A tyrosine at the end of a helix stood out on this face of a bacteriocin immunity protein from Leuconostoc, where it bordered a patch of aromatic and aliphatic side chains. A minibinder of 83 residues was varied against this face in steps, each made on the best design so far, called the parent. Every structure and binding outcome described here was predicted by computation, and none was measured.

The target sequence: MTEKYEEYNLKAVSLIKKMIANLSVNEKELKDLLTKYELDLVADKTSHNFIFPKLQNDFTMYLYEHGFSISKENMQLYFELSQLINKAGFKVMPPLI

The starting binder: SRIKRKLKRQIKKLKRIFKDRREARRYLSAMLEYLEENGEEGVKLLAFPLYNFVVYYNDDDNEEVKEVEASIQEVILEIVEEN

Co-folded model of the target and the binder:
Amino acid sequence: MTEKYEEYNLKAVSLIKKMIANLSVNEKELKDLLTKYELDLVADKTSHNFIFPKLQNDFTMYLYEHGFSISKENMQLYFELSQLINKAGFKVMPPLI
Amino acid sequence: SRIKRKLKRQIKKLKRIFKDRREARRYLSAMLEYLEENGEEGVKLLAFPLYNFVVYYNDDDNEEVKEVEASIQEVILEIVEEN
Repeated sequence: MTEKYEEYNLKAVSLIKKMIANLSVNEKELKDLLTKYELDLVADKTSHNFIFPKLQNDFTMYLYEHGFSISKENMQLYFELSQLINKAGFKVMPPLI
Repeated sequence: SRIKRKLKRQIKKLKRIFKDRREARRYLSAMLEYLEENGEEGVKLLAFPLYNFVVYYNDDDNEEVKEVEASIQEVILEIVEEN
């Protein structure tokens, strides 16, 4: 169980690094957001259950606040990350807006 | 609008698929009401909650849910292109 959890963590970090590598110089806030969560996942100082739901919420709010300004490549990487989070068992029903 | 029509279609499909899951149906009914009551900008705010809902209920064995997930991904990508 712990080994499988660590595998999901490593895959999530890999996806986040790919997203960061695709960022333009004008996407500093998104870079800071993704870098924060990359470091949290590497450090593993808290339960993984809390990191992934917070990431999903913060990413969603970033897009709403910035008019959905993101590359299609990074949007697709986020879809992969979301599917990984679900497979890891961190199912969080989204709040109604 | 095109985005509103696409999301409405997917919400209606999900209500049929999950007709026997009370919490899921209540969530989807609330989203449908929101969609009917709001204009294009408000409708774009539903794209991620709906996507997260589908990922939440996506069992690997359900092909209809997978098709809905892919359709919602395409709607989100359309929104990104329009930014």

The first step put asparagine in place of the binder's Leu45, a helix 3 residue that lay against the target's Tyr64 and hydrogen-bonded to it through the backbone. Relative to the parent, the substitution seemed to leave predicted complex formation unaffected, and it was not kept. The packing disappeared, but the backbone bond survived and the binder's Lys44 added another, perhaps in compensation.

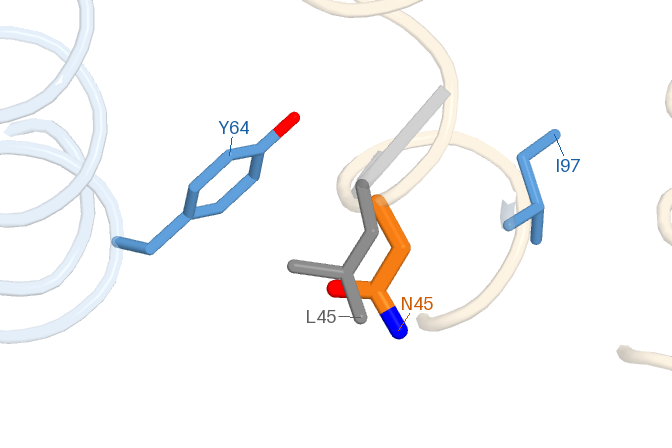
Asparagine in place of Leu45, with the old side chain gray, the new one orange, and the target's Tyr64 and Ile97 blue. Here and below, any dashes link polar atoms that lie close in one sampled model; the text counts only contacts that most of the models share.

The next step combined lysine in place of Glu23, in helix 2, with asparagine in place of Phe48, in helix 3. Glu23 had only grazed the target's Met93, whereas Phe48 had nestled among its Phe59, Thr60, Leu63, Tyr64, Phe68, Met75 and Tyr78. The variant ranked far below the parent as a predicted binder. It could not be placed on the target with confidence. Exchanging a large ring for a small polar amide in a hydrophobic pocket was the likelier cause, although neither substitution was tried alone.

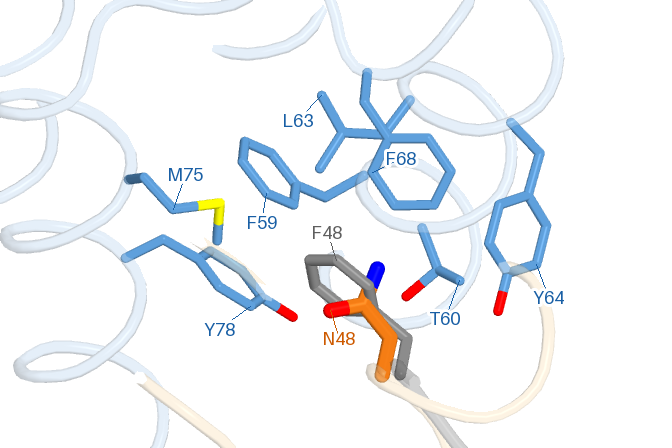
Asparagine in place of Phe48, laid onto the parent's pose among the target's Phe59, Thr60, Leu63, Tyr64, Phe68, Met75 and Tyr78.

Phenylalanine in place of Tyr57, in helix 3, came with lysine in place of Glu69, in helix 4. The tyrosine had rested on the target's Met93, and the glutamate had hydrogen-bonded to its Gln83. This variant was predicted to bind worse. Phe57 still met Met93, but Lys69 scarcely reached Gln83, and despite some new packing elsewhere the binder lost a contact with the target's Pro94 and a hydrogen bond to its Asn86. Either the charge reversal or the missing hydroxyl may have contributed.

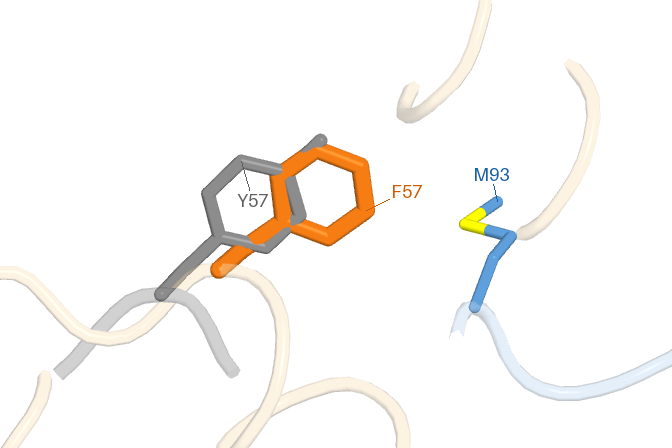
Phenylalanine in place of Tyr57, beside the target's Met93.

Glycine was then tried in place of Val80, which packed from helix 4 against the target's Ile70 and Met75. Introducing it lowered predicted binding sharply. Both contacts vanished, leaving a faint touch on the target's Phe68, and packing elsewhere on its Tyr64 and Gln76 lapsed. Glycine probably left a hydrophobic gap, and its flexibility may also have loosened the helix.

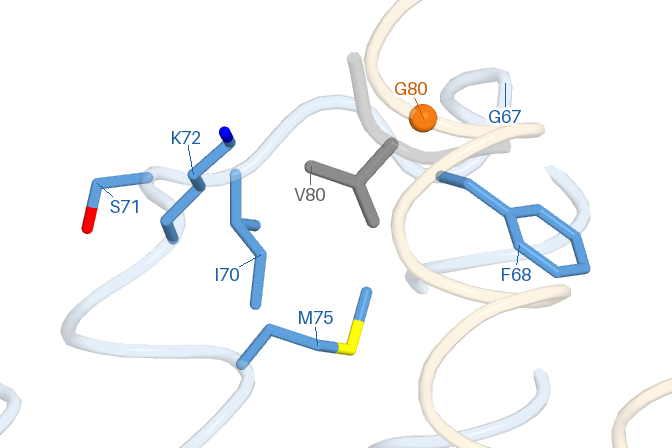
Glycine in place of Val80, near the target's Gly67, Phe68, Ile70, Ser71, Lys72 and Met75.

Asparagine in place of Leu45 returned, now with leucine in place of Glu69; the old residues had engaged the target's Tyr64 and Gln83, respectively. Computed binding strength was higher than for the parent, and this variant became the new parent. Asn45 behaved as before. Leu69 hardly touched Gln83, but the binder's Tyr51 traded its packing on the target's Ser82 for hydrogen bonds to both Ser82 and Gln83. Since Asn45 alone had been neutral, the gain pointed to Leu69 or to the pairing. Removing the glutamate may have freed Gln83 for a better partner.

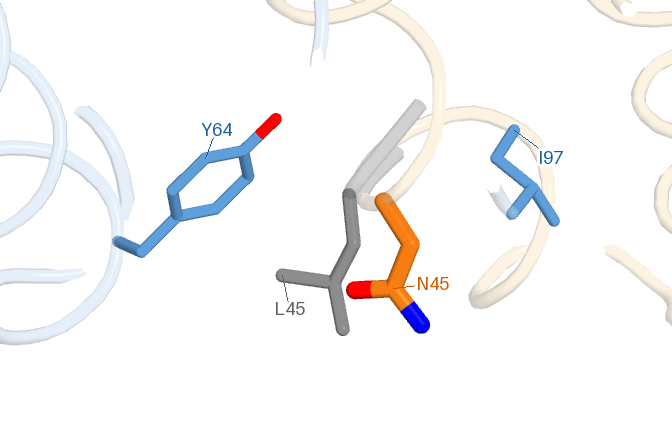
Asparagine in place of Leu45 in the double variant, with the target's Tyr64 and Ile97.

The following step put arginine in place of Tyr56, whose ring reached from helix 3 to Lys91, Met93 and Pro94 in the target's C-terminal tail. In the prediction, this strongly disfavored complex formation relative to the parent. Arg56 kept only the contact with Lys91, bringing two positive charges together, and the binder's Gln73 lost a hydrogen bond to the target's Gln83. Repulsion plausibly compounded the loss of aromatic packing.

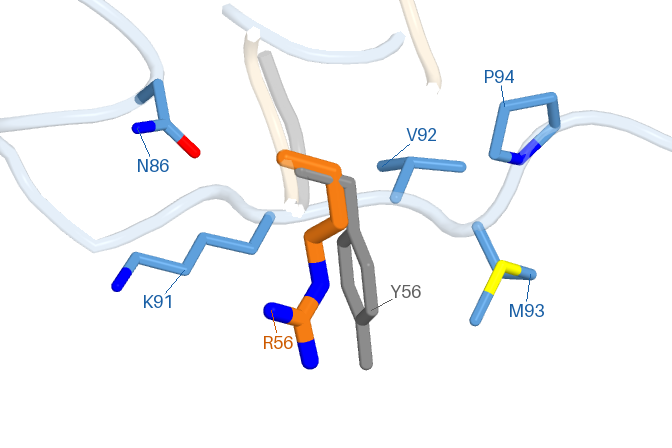
Arginine in place of Tyr56, with the target's Asn86, Lys91, Val92, Met93 and Pro94.

Valine in place of Leu46 shortened a helix 3 side chain that brushed the target's Tyr64 and Ile97. The variant ranked alongside the parent in predicted binding and was set aside. Val46 brushed only Ile97, the binder's Asn45 lost its bond to Tyr64, and its Phe48 exchanged Tyr64 for the target's Phe59. Position 46 appeared too peripheral for this small change to matter.

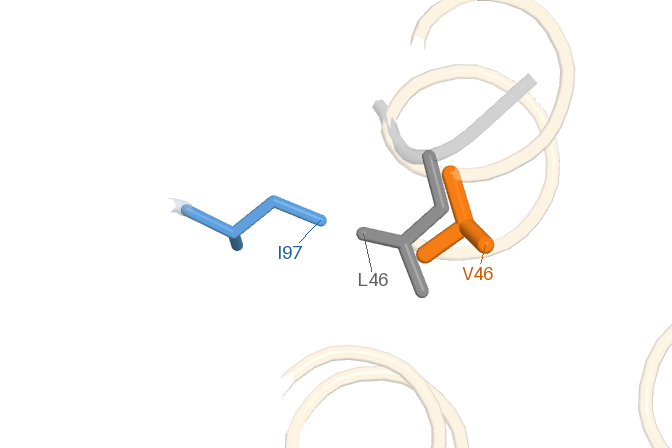
Valine in place of Leu46, near the target's Ile97.

Glutamine was next put in place of both Tyr27 and Leu77. From helix 2, Tyr27 had lain along the target's Pro94, Pro95 and Leu96, hydrogen-bonding to the Pro95 backbone; from helix 4, Leu77 had covered the target's Lys72, Met75, Gln76 and Phe79. The modelled variant bound far worse. No reliable arrangement of the complex emerged. Two largely hydrophobic contacts had presumably been weakened at once, and their shares could not be separated.

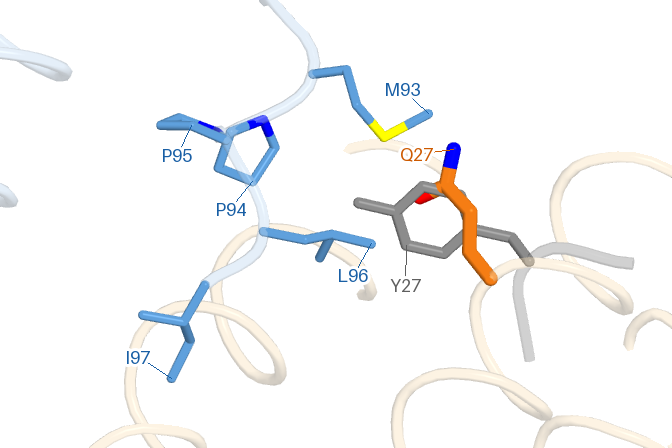
Glutamine in place of Tyr27, with the target's Met93, Pro94, Pro95, Leu96 and Ile97.

Leucine in place of Asn52 was paired with glutamate in place of Gln73. Asn52, in helix 3, had skimmed the target's Gln56 and Pro94, while Gln73, in helix 4, had leaned on its Phe79 and bonded to its Gln83. Introducing the pair lowered expected binding. Glu73 preserved both contacts and Leu52 made only glancing ones. Some contacts appeared elsewhere, but the binder's Phe48 lost its packing on the target's Leu63 and Tyr64, and its Lys44 no longer bonded to Tyr64. Poorer seating in the pocket was a possible explanation.

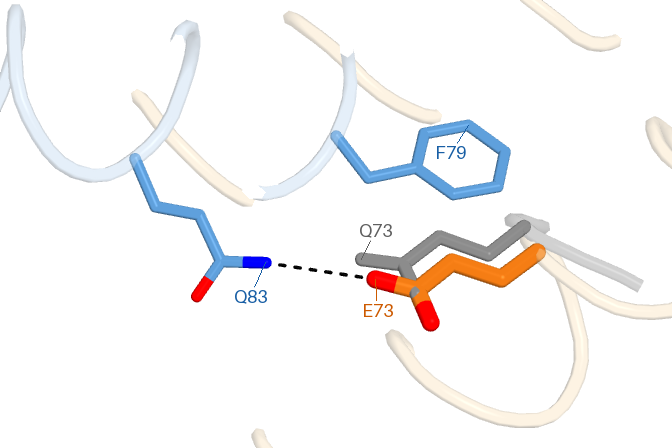
Glutamate in place of Gln73, beside the target's Phe79 and Gln83.

Another step put methionine in place of both Ala30, a helix 2 residue without a lasting target contact, and Tyr56, the partner of the target's Lys91, Met93 and Pro94. Predicted binding strength was far lower than for the parent. Met30 reached the target's Leu96, but Met56 held only Met93, and hydrogen bonds to the target's Tyr64 and Gln83 were lost. Together with the arginine result, this suggested that the tail preferred a broad ring to a flexible chain, though Met30 may have shared the blame.

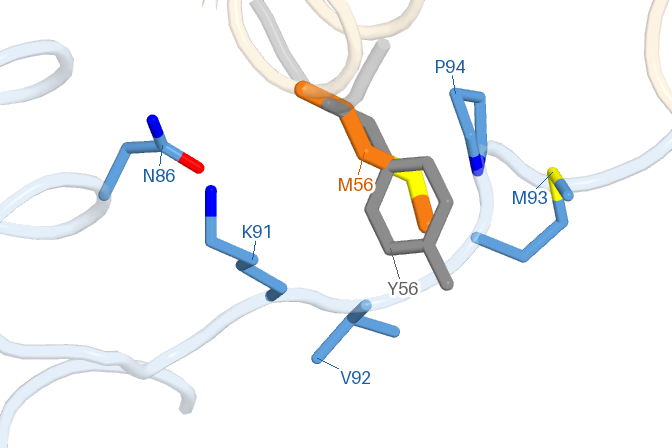
Methionine in place of Tyr56, with the target's Asn86, Lys91, Val92, Met93 and Pro94.

Valine in place of Phe53, which met the target's Pro94 from helix 3, accompanied arginine in place of Leu69, which lightly touched its Gln83. Relative to the parent, the pair was computed to disfavor complex formation greatly. Val53 retained Pro94, and Arg69 both packed against and bonded to Gln83. However, the binder's Tyr51 lost its own bond to Gln83, and its Asp59 lost a salt bridge to the target's Lys91. Arginine may have competed with Tyr51, as glutamate seemed to, but the smaller side chain at 53 could also have mattered.

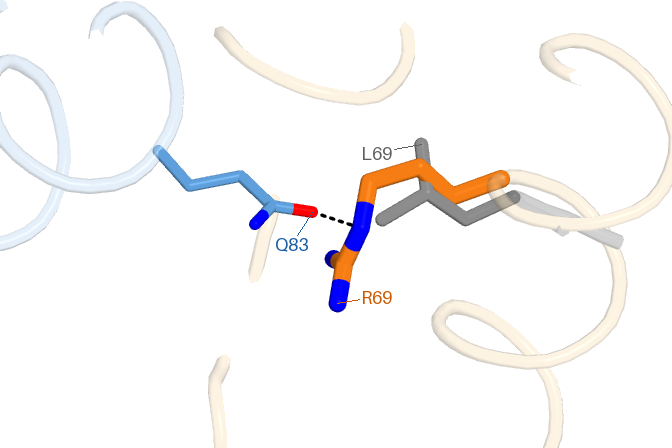
Arginine in place of Leu69, beside the target's Gln83.

Aspartate was then tried in place of Pro49, a helix 3 residue in marginal contact with the target's Tyr64. With it, the design ranked above the parent as a predicted binder and was carried forward. Asp49 hydrogen-bonded to Tyr64, while the backbone bond from the binder's Lys44 lapsed. The binder's Lys44, Asn45 and Phe48 gained packing on the target's Phe68, Tyr64 and Phe59, respectively, although its Val80 left Phe68. A carboxylate readily accepts a hydrogen bond from a tyrosine hydroxyl, and removing proline may also have relaxed the helix.

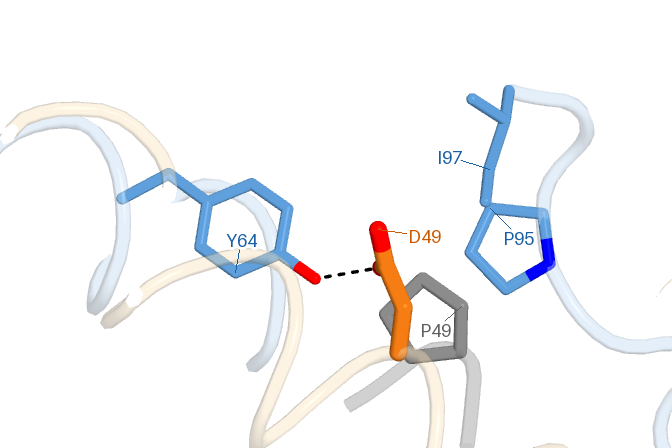
Aspartate in place of Pro49, with the target's Tyr64, Pro95 and Ile97.

Tyrosine in place of Met31, which touched the target's Ile97 from helix 2, came with lysine in place of Gln73, the partner of its Phe79 and Gln83. The variant was predicted to bind about as well as the parent, which stayed. Both positions kept their packing, but Lys73 made no bond to Gln83, and the binder's Tyr27 lost its hold on the target's Pro95 backbone and Ile97. Those contacts were apparently dispensable in this setting.

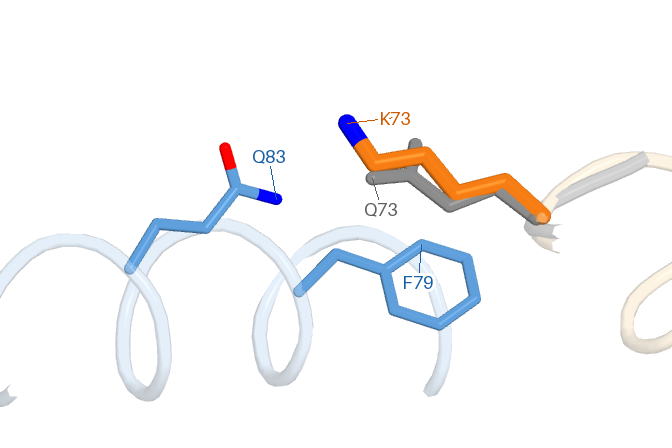
Lysine in place of Gln73, beside the target's Phe79 and Gln83.

Leucine in place of Val43 enlarged a helix 3 residue that had no persistent contact with the target. Introducing it left computed binding intact, and the parent was retained. Leu43 likewise stayed clear of the target, which probably explained the indifference; a new contact between the binder's Val55 and the target's Gln83 brought no evident benefit.

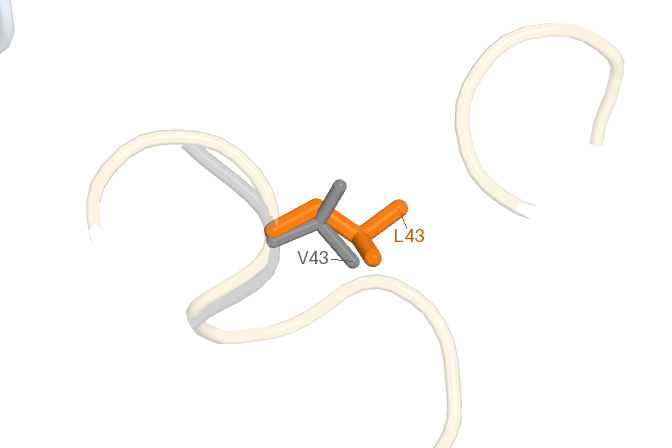
Leucine in place of Val43, with no target residue close enough to draw.

Two substitutions in helix 4 followed: tyrosine in place of Gln73, which contacted the target's Phe79 and Gln83, and phenylalanine in place of Val80, which contacted its Ile70 and Met75. Modelled binding strength was lower than for the parent. The binder adopted a different pose, with Tyr73 on the target's Met93, Pro94 and Leu96, and Phe80 on its Lys91 and Met93. One or both rings may have been too bulky for the original fit.

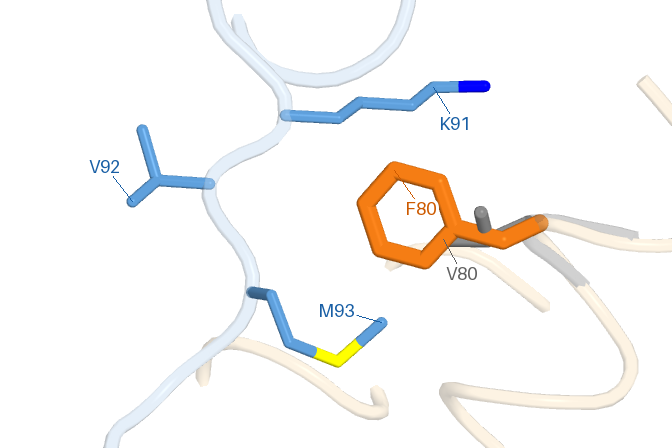
Phenylalanine in place of Val80, with the parent laid onto the new pose near the target's Lys91, Val92 and Met93.

Glutamate in place of Arg22 and serine in place of Ala30 altered two helix 2 residues, neither in steady contact with the target. Predicted complex formation seemed unaffected relative to the parent, and neither was kept. The new residues also made no lasting contact, as would be expected of positions outside the interface.

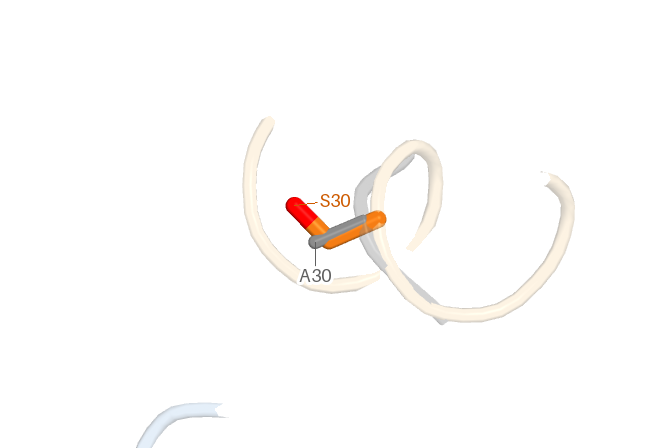
Serine in place of Ala30, with no target residue near enough to show.

The best design thus carried asparagine in place of Leu45, aspartate in place of Pro49 and leucine in place of Glu69. It ranked far above the start in predicted binding, and its interface was modelled with confidence.

Its sequence: SRIKRKLKRQIKKLKRIFKDRREARRYLSAMLEYLEENGEEGVKNLAFDLYNFVVYYNDDDNEEVKEVLASIQEVILEIVEEN

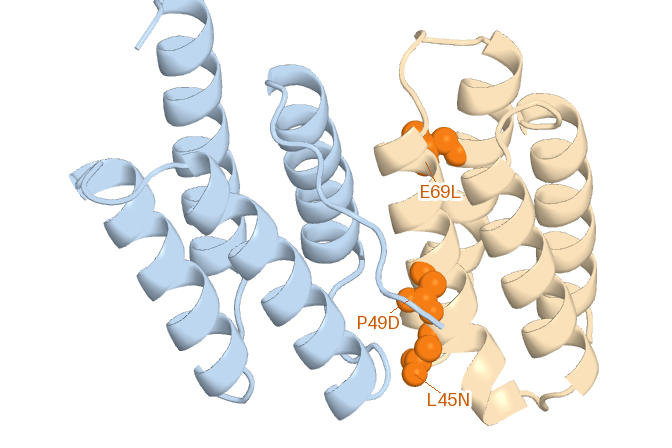
The whole final complex, with the target pale blue, the binder pale orange, and the substituted side chains Asn45, Asp49 and Leu69 as orange spheres.

Overall, the predictions favored a binder that gripped both the target's helices and its tail. On the helical side, they favored phenylalanine at binder position 48 for the pocket beside the target's Tyr64, and aliphatic side chains at 77 and 80 around its Met75. Along the proline-rich tail, they favored tyrosines at 27 and 56. Single substitutions supported the roles of 56 and 80, while the case for 27, 48 and 77 rested on paired substitutions and contacts. Among the polar contacts, the preferred arrangement was aspartate at 49 to meet the target's Tyr64 and, alongside asparagine at 45, leucine at 69, which left the target's Gln83 to the binder's Tyr51. Positions 22, 31, 43 and 46 tolerated what was tried. The predictions argued against glycine at 80, positive charge facing the target's Lys91, and polar amides in place of the hydrophobic anchors, and less certainly against basic residues at 69 or bulky rings at both 73 and 80.